The starting design is an antibody Fv, a pair of heavy-chain and light-chain variable domains, with no reliably predicted way of sitting on its target, a head-tail adaptor from Stappiaceae. Every structure and effect here comes from computing and comparing models, not from measurement.

The target sequence: MRAGAYRTPVKLEQPVHTAAADGSASLVYLFAGDDFAQIKPLRQSETLRSGRLEGIATHQLRLRYRDDLAGGWRILSGQRTFRILSTAAADDRSREIICLAEEEGT

The starting design: VH: EVQLVESGGGLVQPGGSLRLSCAASGFTFIISKMNWVRQAPGKGLEWVGQIFTSARSYTTHYAESVKGRFTISRDDSKNSLYLQMNSLKTEDTAVYYCARLGYSSSGGKDYWGQGTTVTVSS VL: DIVMTQTPLSLSVTPGQPASISCKSSQSRLDDIIDFFLNWVLQKPGQSPQRLIYEASIRESGVPDRFSGSGSGTDFTLKISRVEAEDVGVYYCMQTFGGVTFGQGTKLEIK

Predicted structure:
Amino acid sequence: MRAGAYRTPVKLEQPVHTAAADGSASLVYLFAGDDFAQIKPLRQSETLRSGRLEGIATHQLRLRYRDDLAGGWRILSGQRTFRILSTAAADDRSREIICLAEEEGT
Amino acid sequence: EVQLVESGGGLVQPGGSLRLSCAASGFTFIISKMNWVRQAPGKGLEWVGQIFTSARSYTTHYAESVKGRFTISRDDSKNSLYLQMNSLKTEDTAVYYCARLGYSSSGGKDYWGQGTTVTVSS
Amino acid sequence: DIVMTQTPLSLSVTPGQPASISCKSSQSRLDDIIDFFLNWVLQKPGQSPQRLIYEASIRESGVPDRFSGSGSGTDFTLKISRVEAEDVGVYYCMQTFGGVTFGQGTKLEIK
Repeated sequence: MRAGAYRTPVKLEQPVHTAAADGSASLVYLFAGDDFAQIKPLRQSETLRSGRLEGIATHQLRLRYRDDLAGGWRILSGQRTFRILSTAAADDRSREIICLAEEEGT
Repeated sequence: EVQLVESGGGLVQPGGSLRLSCAASGFTFIISKMNWVRQAPGKGLEWVGQIFTSARSYTTHYAESVKGRFTISRDDSKNSLYLQMNSLKTEDTAVYYCARLGYSSSGGKDYWGQGTTVTVSS
Repeated sequence: DIVMTQTPLSLSVTPGQPASISCKSSQSRLDDIIDFFLNWVLQKPGQSPQRLIYEASIRESGVPDRFSGSGSGTDFTLKISRVEAEDVGVYYCMQTFGGVTFGQGTKLEIK
């Protein structure tokens, strides 16, 4: 489960909403650190979800447990960008976190 | 340069209250989980508690020794971390540190303040 | 609750000689992941703590290579290959899984 499971270096970005003078919100992403992940494409049957056009997961990313990741964060691998849709502990011992993500630009 | 600067320490009687502040600069405070750690005179380090970011609804966790008496809060617009201490006891006498304790992969750096001294005595 | 137990609690070393500090975790259920959250921290006299080692064995930037961390499961070791006068202080193992837990500290002195 250690180094062999988390082979891909990634960069993490946390969303921050800022208010503009006109009352609109501006979304920026701030660098929140580096990590390692296992990145797995989802099969066709796993990616099709009714009623979730903006939230269709394309990939599963598995990381060692950390308590700060949440929906809306981005995970970057090289030029690839994955927007986290949801997170869950991988088992009841909370050793890993599983992120369902949509790859941007697909 | 990263700085964490604690303030608000002082002398207080048992049963009293005190509010500590920590001003942060040189790193992105609003995306950082923050911690309070204390050290009684001549003793080791003891974790007091932590507060998450807005993405985790500012959730807090506390050491059992302070739960119910201490409250951690933050003001992201001021890059500031706070510790409200109520019902203070003599065993709360310590230097209190503000700390950002990174995850293993988050650039590898922890940040610690210089500490502020709280003395609880009759 | 995780308890981190350090030995020895005090160490007096002649300059130039090696030093070794042990840290044991009480949590057997986490023995396959605890090293990802295991750190070594030094508090020099009159100073704030500073991290030396993270993930059990990775040196913080700027930390001399005479410091090394090792171990896995529940047993971890910090070694200083050649102690210098500037190494005086209290060494803590620290785990950050869930909350934060410190060992009792090991005071290093020069004799």

Residues are numbered sequentially along each chain, not by an antibody convention. Each mutant is made from, and compared with, the best design so far.

Q: What happens with tryptophan in place of light-chain Phe36, a CDR-L1 residue whose starting contacts are uncertain?

A: The mutation is computed to be strongly favorable and is carried forward. The antibody now has a defined placement, with the tryptophan against target Met1 and Arg64. Its broader ring probably offers arginine a better surface to lie on.

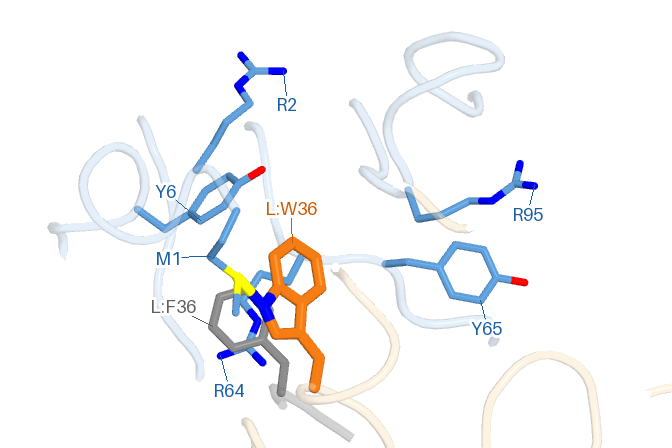
Tryptophan (orange) in place of light-chain Phe36 (gray), with target residues in blue, including Met1, Arg2 and Arg64. Each close-up shows one of several predicted models, with close polar atoms joined by dashes; the text counts only contacts that most of the models share.

Q: Heavy-chain Leu101, in CDR-H3, has no consistent contact with the target. What does phenylalanine in its place do?

A: It is computed to be favorable, and joins light-chain Trp36 in the best design so far. The phenylalanine makes no consistent target contact either, although heavy-chain Arg56 now rests on target Ala70. The ring might support the loop's shape, but the contacts do not settle the cause.

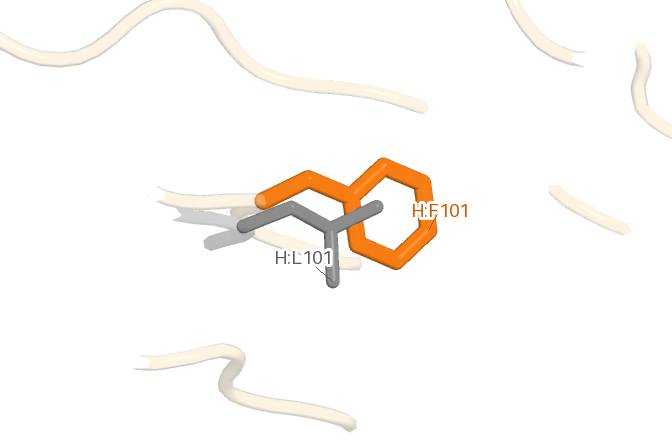
Phenylalanine in place of heavy-chain Leu101, with no target residue near enough to show.

Q: Heavy-chain Ile31, in CDR-H1, lies against target Gln14, Leu30 and Ala32 and has a backbone hydrogen bond to that glutamine. How does phenylalanine fare in its place?

A: This mutant is computed to be strongly unfavorable, and the antibody can no longer be placed with confidence. The ring is probably too bulky for this spot on the target's strands.

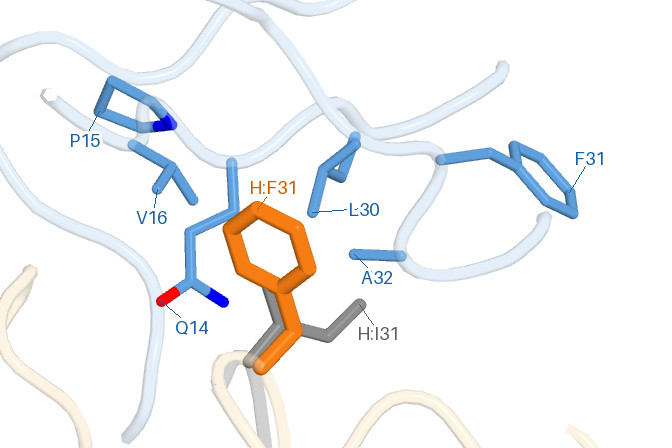
Phenylalanine in place of heavy-chain Ile31, overlaid on the earlier design's placement beside target Gln14, Leu30 and Ala32.

Q: What about serine in place of light-chain Leu30, which leans on target Arg93 from CDR-L1?

A: The effect is computed to be about neutral, so leucine stays. Serine hydrogen-bonds to the backbone of target Arg93, perhaps making up for the lost packing. Heavy-chain Arg56 leaves target Ala70, which suggests that this contact matters little by itself.

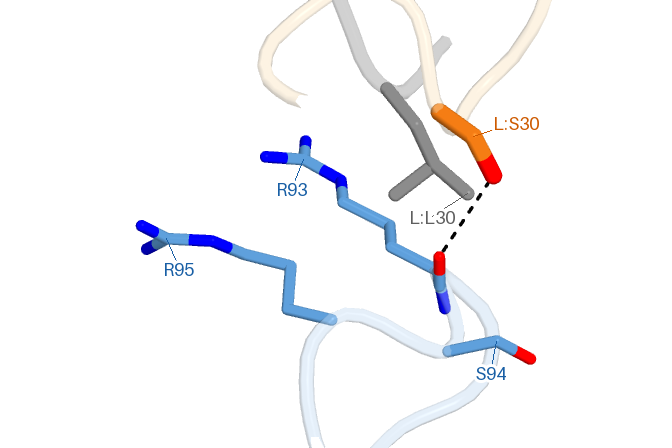
Serine in place of light-chain Leu30, near target Arg93, Ser94 and Arg95.

Q: In CDR-H3, heavy-chain Ser106 touches target Gly33 and hydrogen-bonds to target Arg66 and the backbone of target Asp34. What if valine takes its place?

A: Valine is computed to be very unfavorable. It presses against target Asp34 and Asp35 but has no hydroxyl to make either bond, which is the likely cost. Heavy-chain Tyr103 also loses its packing against target Asp67, and a new contact between light-chain Leu30 and target Arg95 does not compensate.

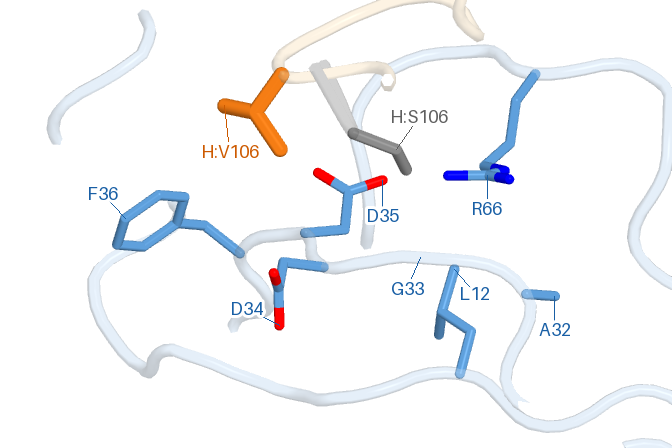
Valine in place of heavy-chain Ser106, near target Gly33, Asp34, Asp35 and Arg66.

Q: How does threonine do in place of heavy-chain Ile31, the residue against target Gln14, Leu30 and Ala32?

A: The swap is computed to be unfavorable. Threonine keeps the backbone hydrogen bond and still meets target Gln14 and Leu30, but misses Ala32, while neighboring heavy-chain Ile30 comes off target Leu30. Taken with the phenylalanine result, this suggests a site suited to a medium-sized nonpolar side chain.

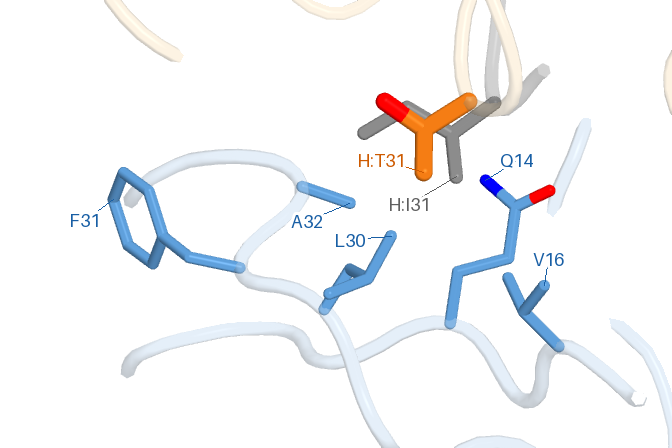
Threonine in place of heavy-chain Ile31, beside target Gln14, Leu30 and Ala32.

Q: In the best design so far, light-chain Trp36 lies against target Arg2 and Arg64. What does arginine in its place do?

A: The result is computed to be strongly unfavorable. Arginine forms a salt bridge to target Asp35 and a hydrogen bond to the backbone of target Tyr65, and nearby CDR-L1 residues gain contacts too. However, it brings positive charge close to target Arg64 and Arg66, and heavy-chain Ser105 loses its hydrogen bond to target Asp35. Repulsion and the missing ring plausibly outweigh the gains.

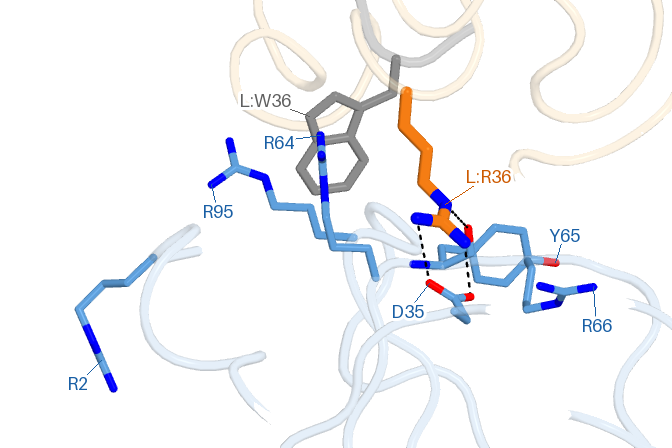
Arginine in place of light-chain Trp36, among target Asp35, Arg64, Tyr65 and Arg66.

Q: Heavy-chain Phe52, in CDR-H2, rests on target Asp67. What follows from valine in its place?

A: The mutation is computed to be highly unfavorable and leaves the antibody's position on the target uncertain. Valine may be too short to fill the space beside the aspartate, though there are no dependable new contacts to confirm this.

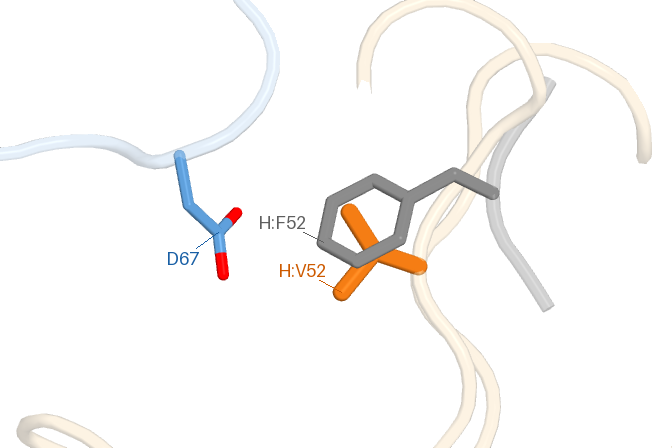
Valine in place of heavy-chain Phe52, with target Asp67.

Q: What about tyrosine in place of light-chain Ile33, a CDR-L1 residue touching target Arg95?

A: Tyrosine is computed to make little difference and is not kept. It touches the same arginine, while several other contacts drop away, including the salt bridge from light-chain Asp32 to target Arg95. The larger ring may offset those losses.

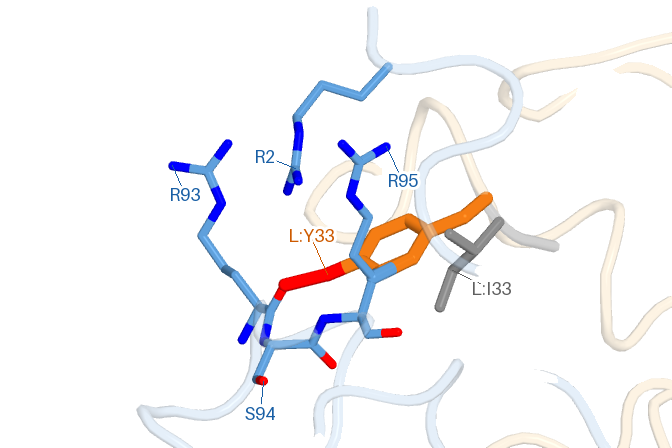
Tyrosine in place of light-chain Ile33, near target Arg2, Arg93 and Arg95.

Q: Light-chain Asp32, in CDR-L1, sits against target Arg95 in a salt bridge and has a backbone hydrogen bond to target Arg2. How does glutamate fare in its place?

A: The exchange is computed to be roughly neutral, and aspartate remains. Glutamate keeps the negative charge but only grazes target Arg2 and Arg93. Perhaps that charge near several arginines is enough without the exact pairing.

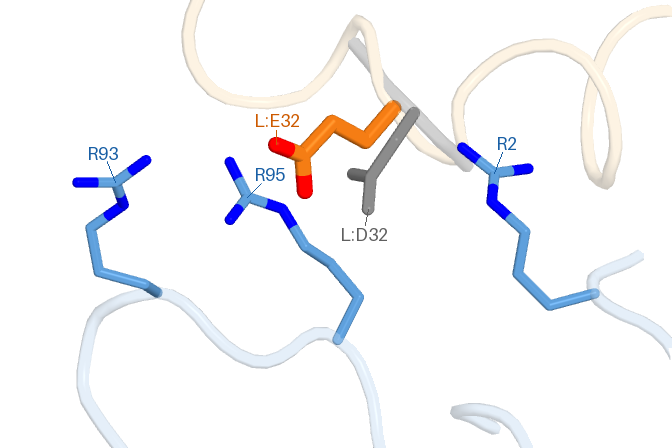
Glutamate in place of light-chain Asp32, near target Arg2, Arg93 and Arg95.

Q: From CDR-L2, light-chain Glu55 forms a salt bridge with target Arg64. What happens with serine in its place?

A: This one is computed to be unfavorable. Short and uncharged, serine makes no lasting contact with the target, and heavy-chain Ser106 also slips off target Gly33. Losing the charge partner for target Arg64 is the simplest explanation.

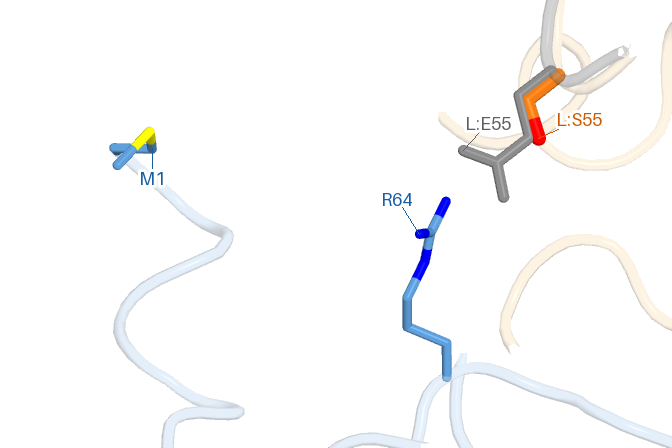
Serine in place of light-chain Glu55, with target Met1 and Arg64.

Q: How does tyrosine do in place of light-chain Arg29, which lies alongside target Arg93 from CDR-L1?

A: The mutant is computed to be about level with the best design so far, which stays unchanged. Tyrosine makes a backbone hydrogen bond to target Arg93, while light-chain Leu30 loses touch with that residue. One modest contact seems to stand in for others.

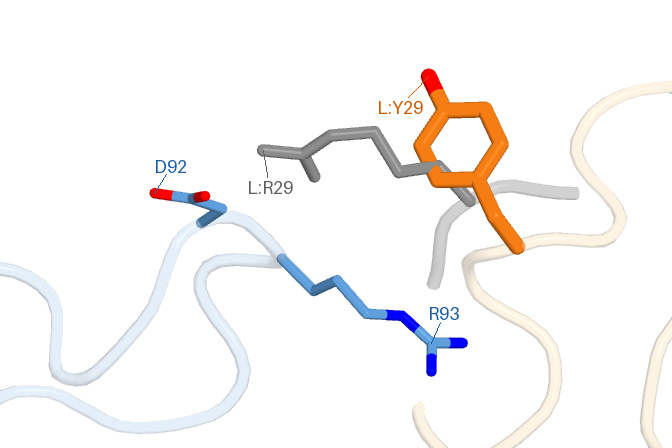
Tyrosine in place of light-chain Arg29, beside target Asp92 and Arg93.

Q: Heavy-chain Tyr103, in CDR-H3, lies across target Arg66, Asp67 and Asp68 and hydrogen-bonds to target Asp67. What if arginine takes its place?

A: Arginine is computed to be unfavorable here. It forms a salt bridge to target Asp35 and a hydrogen bond to the backbone of target Tyr65, but sits against the like charge of target Arg66. Heavy-chain Ser105 and Ser106 lose their hydrogen bonds to target Asp35 and Arg66, respectively, so the new bonds appear to cost an existing network.

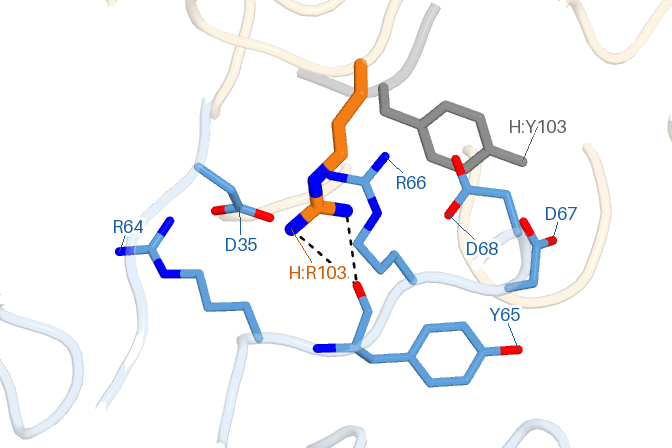
Arginine in place of heavy-chain Tyr103, among target Asp35, Tyr65, Arg66 and Asp67.

Q: What does leucine do in place of light-chain Trp36, the ring against target Arg2 and Arg64?

A: The change is computed to be unfavorable. Leucine still reaches target Arg64 but not Arg2. Since phenylalanine and arginine also trail tryptophan, the position seems to reward a broad, uncharged aromatic face.

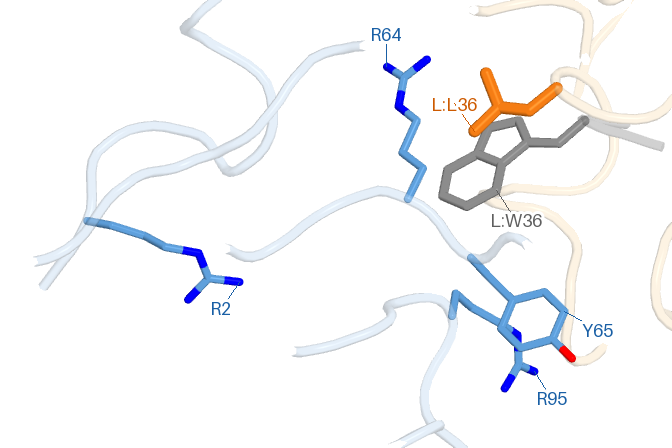
Leucine in place of light-chain Trp36, near target Arg2, Arg64 and Tyr65.

Q: What about lysine in place of heavy-chain Tyr103, which spans target Arg66, Asp67 and Asp68?

A: Lysine is computed to be strongly unfavorable. It forms salt bridges with both aspartates, yet heavy-chain Ser106 loses both hydrogen bonds and light-chain Trp36 comes off target Arg2. As with arginine, charge pairing apparently cannot replace a ring that covers this loop while leaving neighboring bonds intact.

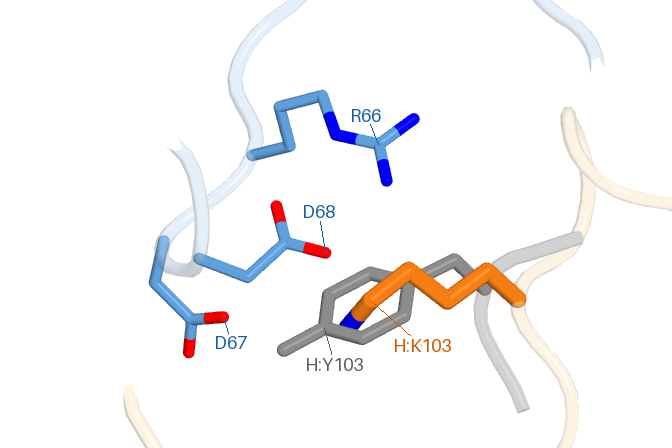
Lysine in place of heavy-chain Tyr103, beside target Arg66, Asp67 and Asp68.

The best design overall carries two mutations: tryptophan in place of light-chain Phe36 and phenylalanine in place of heavy-chain Leu101. Together they are computed to be strongly favorable relative to the start, and the predicted interface is moderately confident.

Its sequence: VH: EVQLVESGGGLVQPGGSLRLSCAASGFTFIISKMNWVRQAPGKGLEWVGQIFTSARSYTTHYAESVKGRFTISRDDSKNSLYLQMNSLKTEDTAVYYCARFGYSSSGGKDYWGQGTTVTVSS VL: DIVMTQTPLSLSVTPGQPASISCKSSQSRLDDIIDWFLNWVLQKPGQSPQRLIYEASIRESGVPDRFSGSGSGTDFTLKISRVEAEDVGVYYCMQTFGGVTFGQGTKLEIK

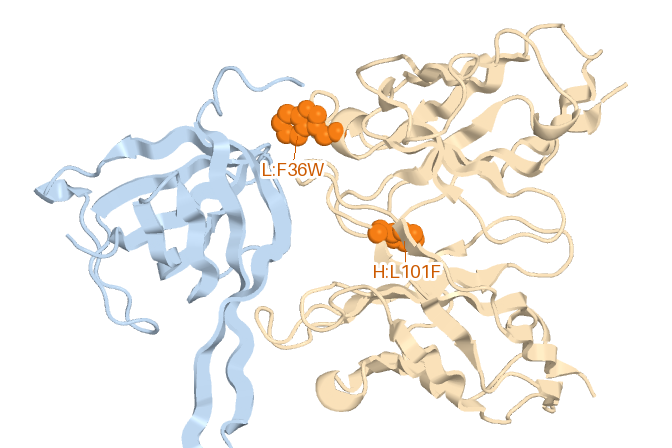
The whole final complex, with the target pale blue, the antibody pale orange and the two mutated side chains as orange spheres.

On the light chain, the predictions favor a broad aromatic ring at position 36 against target Arg2 and Arg64, with an acidic side chain at 55 to pair with target Arg64. Light-chain positions 29, 30, 32 and 33, near target Arg93 and Arg95, each tolerate the one alternative tried.

On the heavy chain, they favor a medium-sized nonpolar residue at 31 against the target's strands, and aromatic rings at 52 and 103 around target Asp67. A small hydroxyl side chain suits heavy-chain position 106, where it bonds to target Asp34 and Arg66, and phenylalanine is preferred to leucine at heavy-chain 101, apparently for indirect reasons.

The predictions argue against crowding or shrinking heavy-chain Ile31, giving up the interface rings, and disturbing the hydrogen bonds of the CDR-H3 serines. They also disfavor positive charge at light-chain 36 or heavy-chain 103. The target's aspartates there lie among its arginines, so a new salt bridge can cost more than it brings.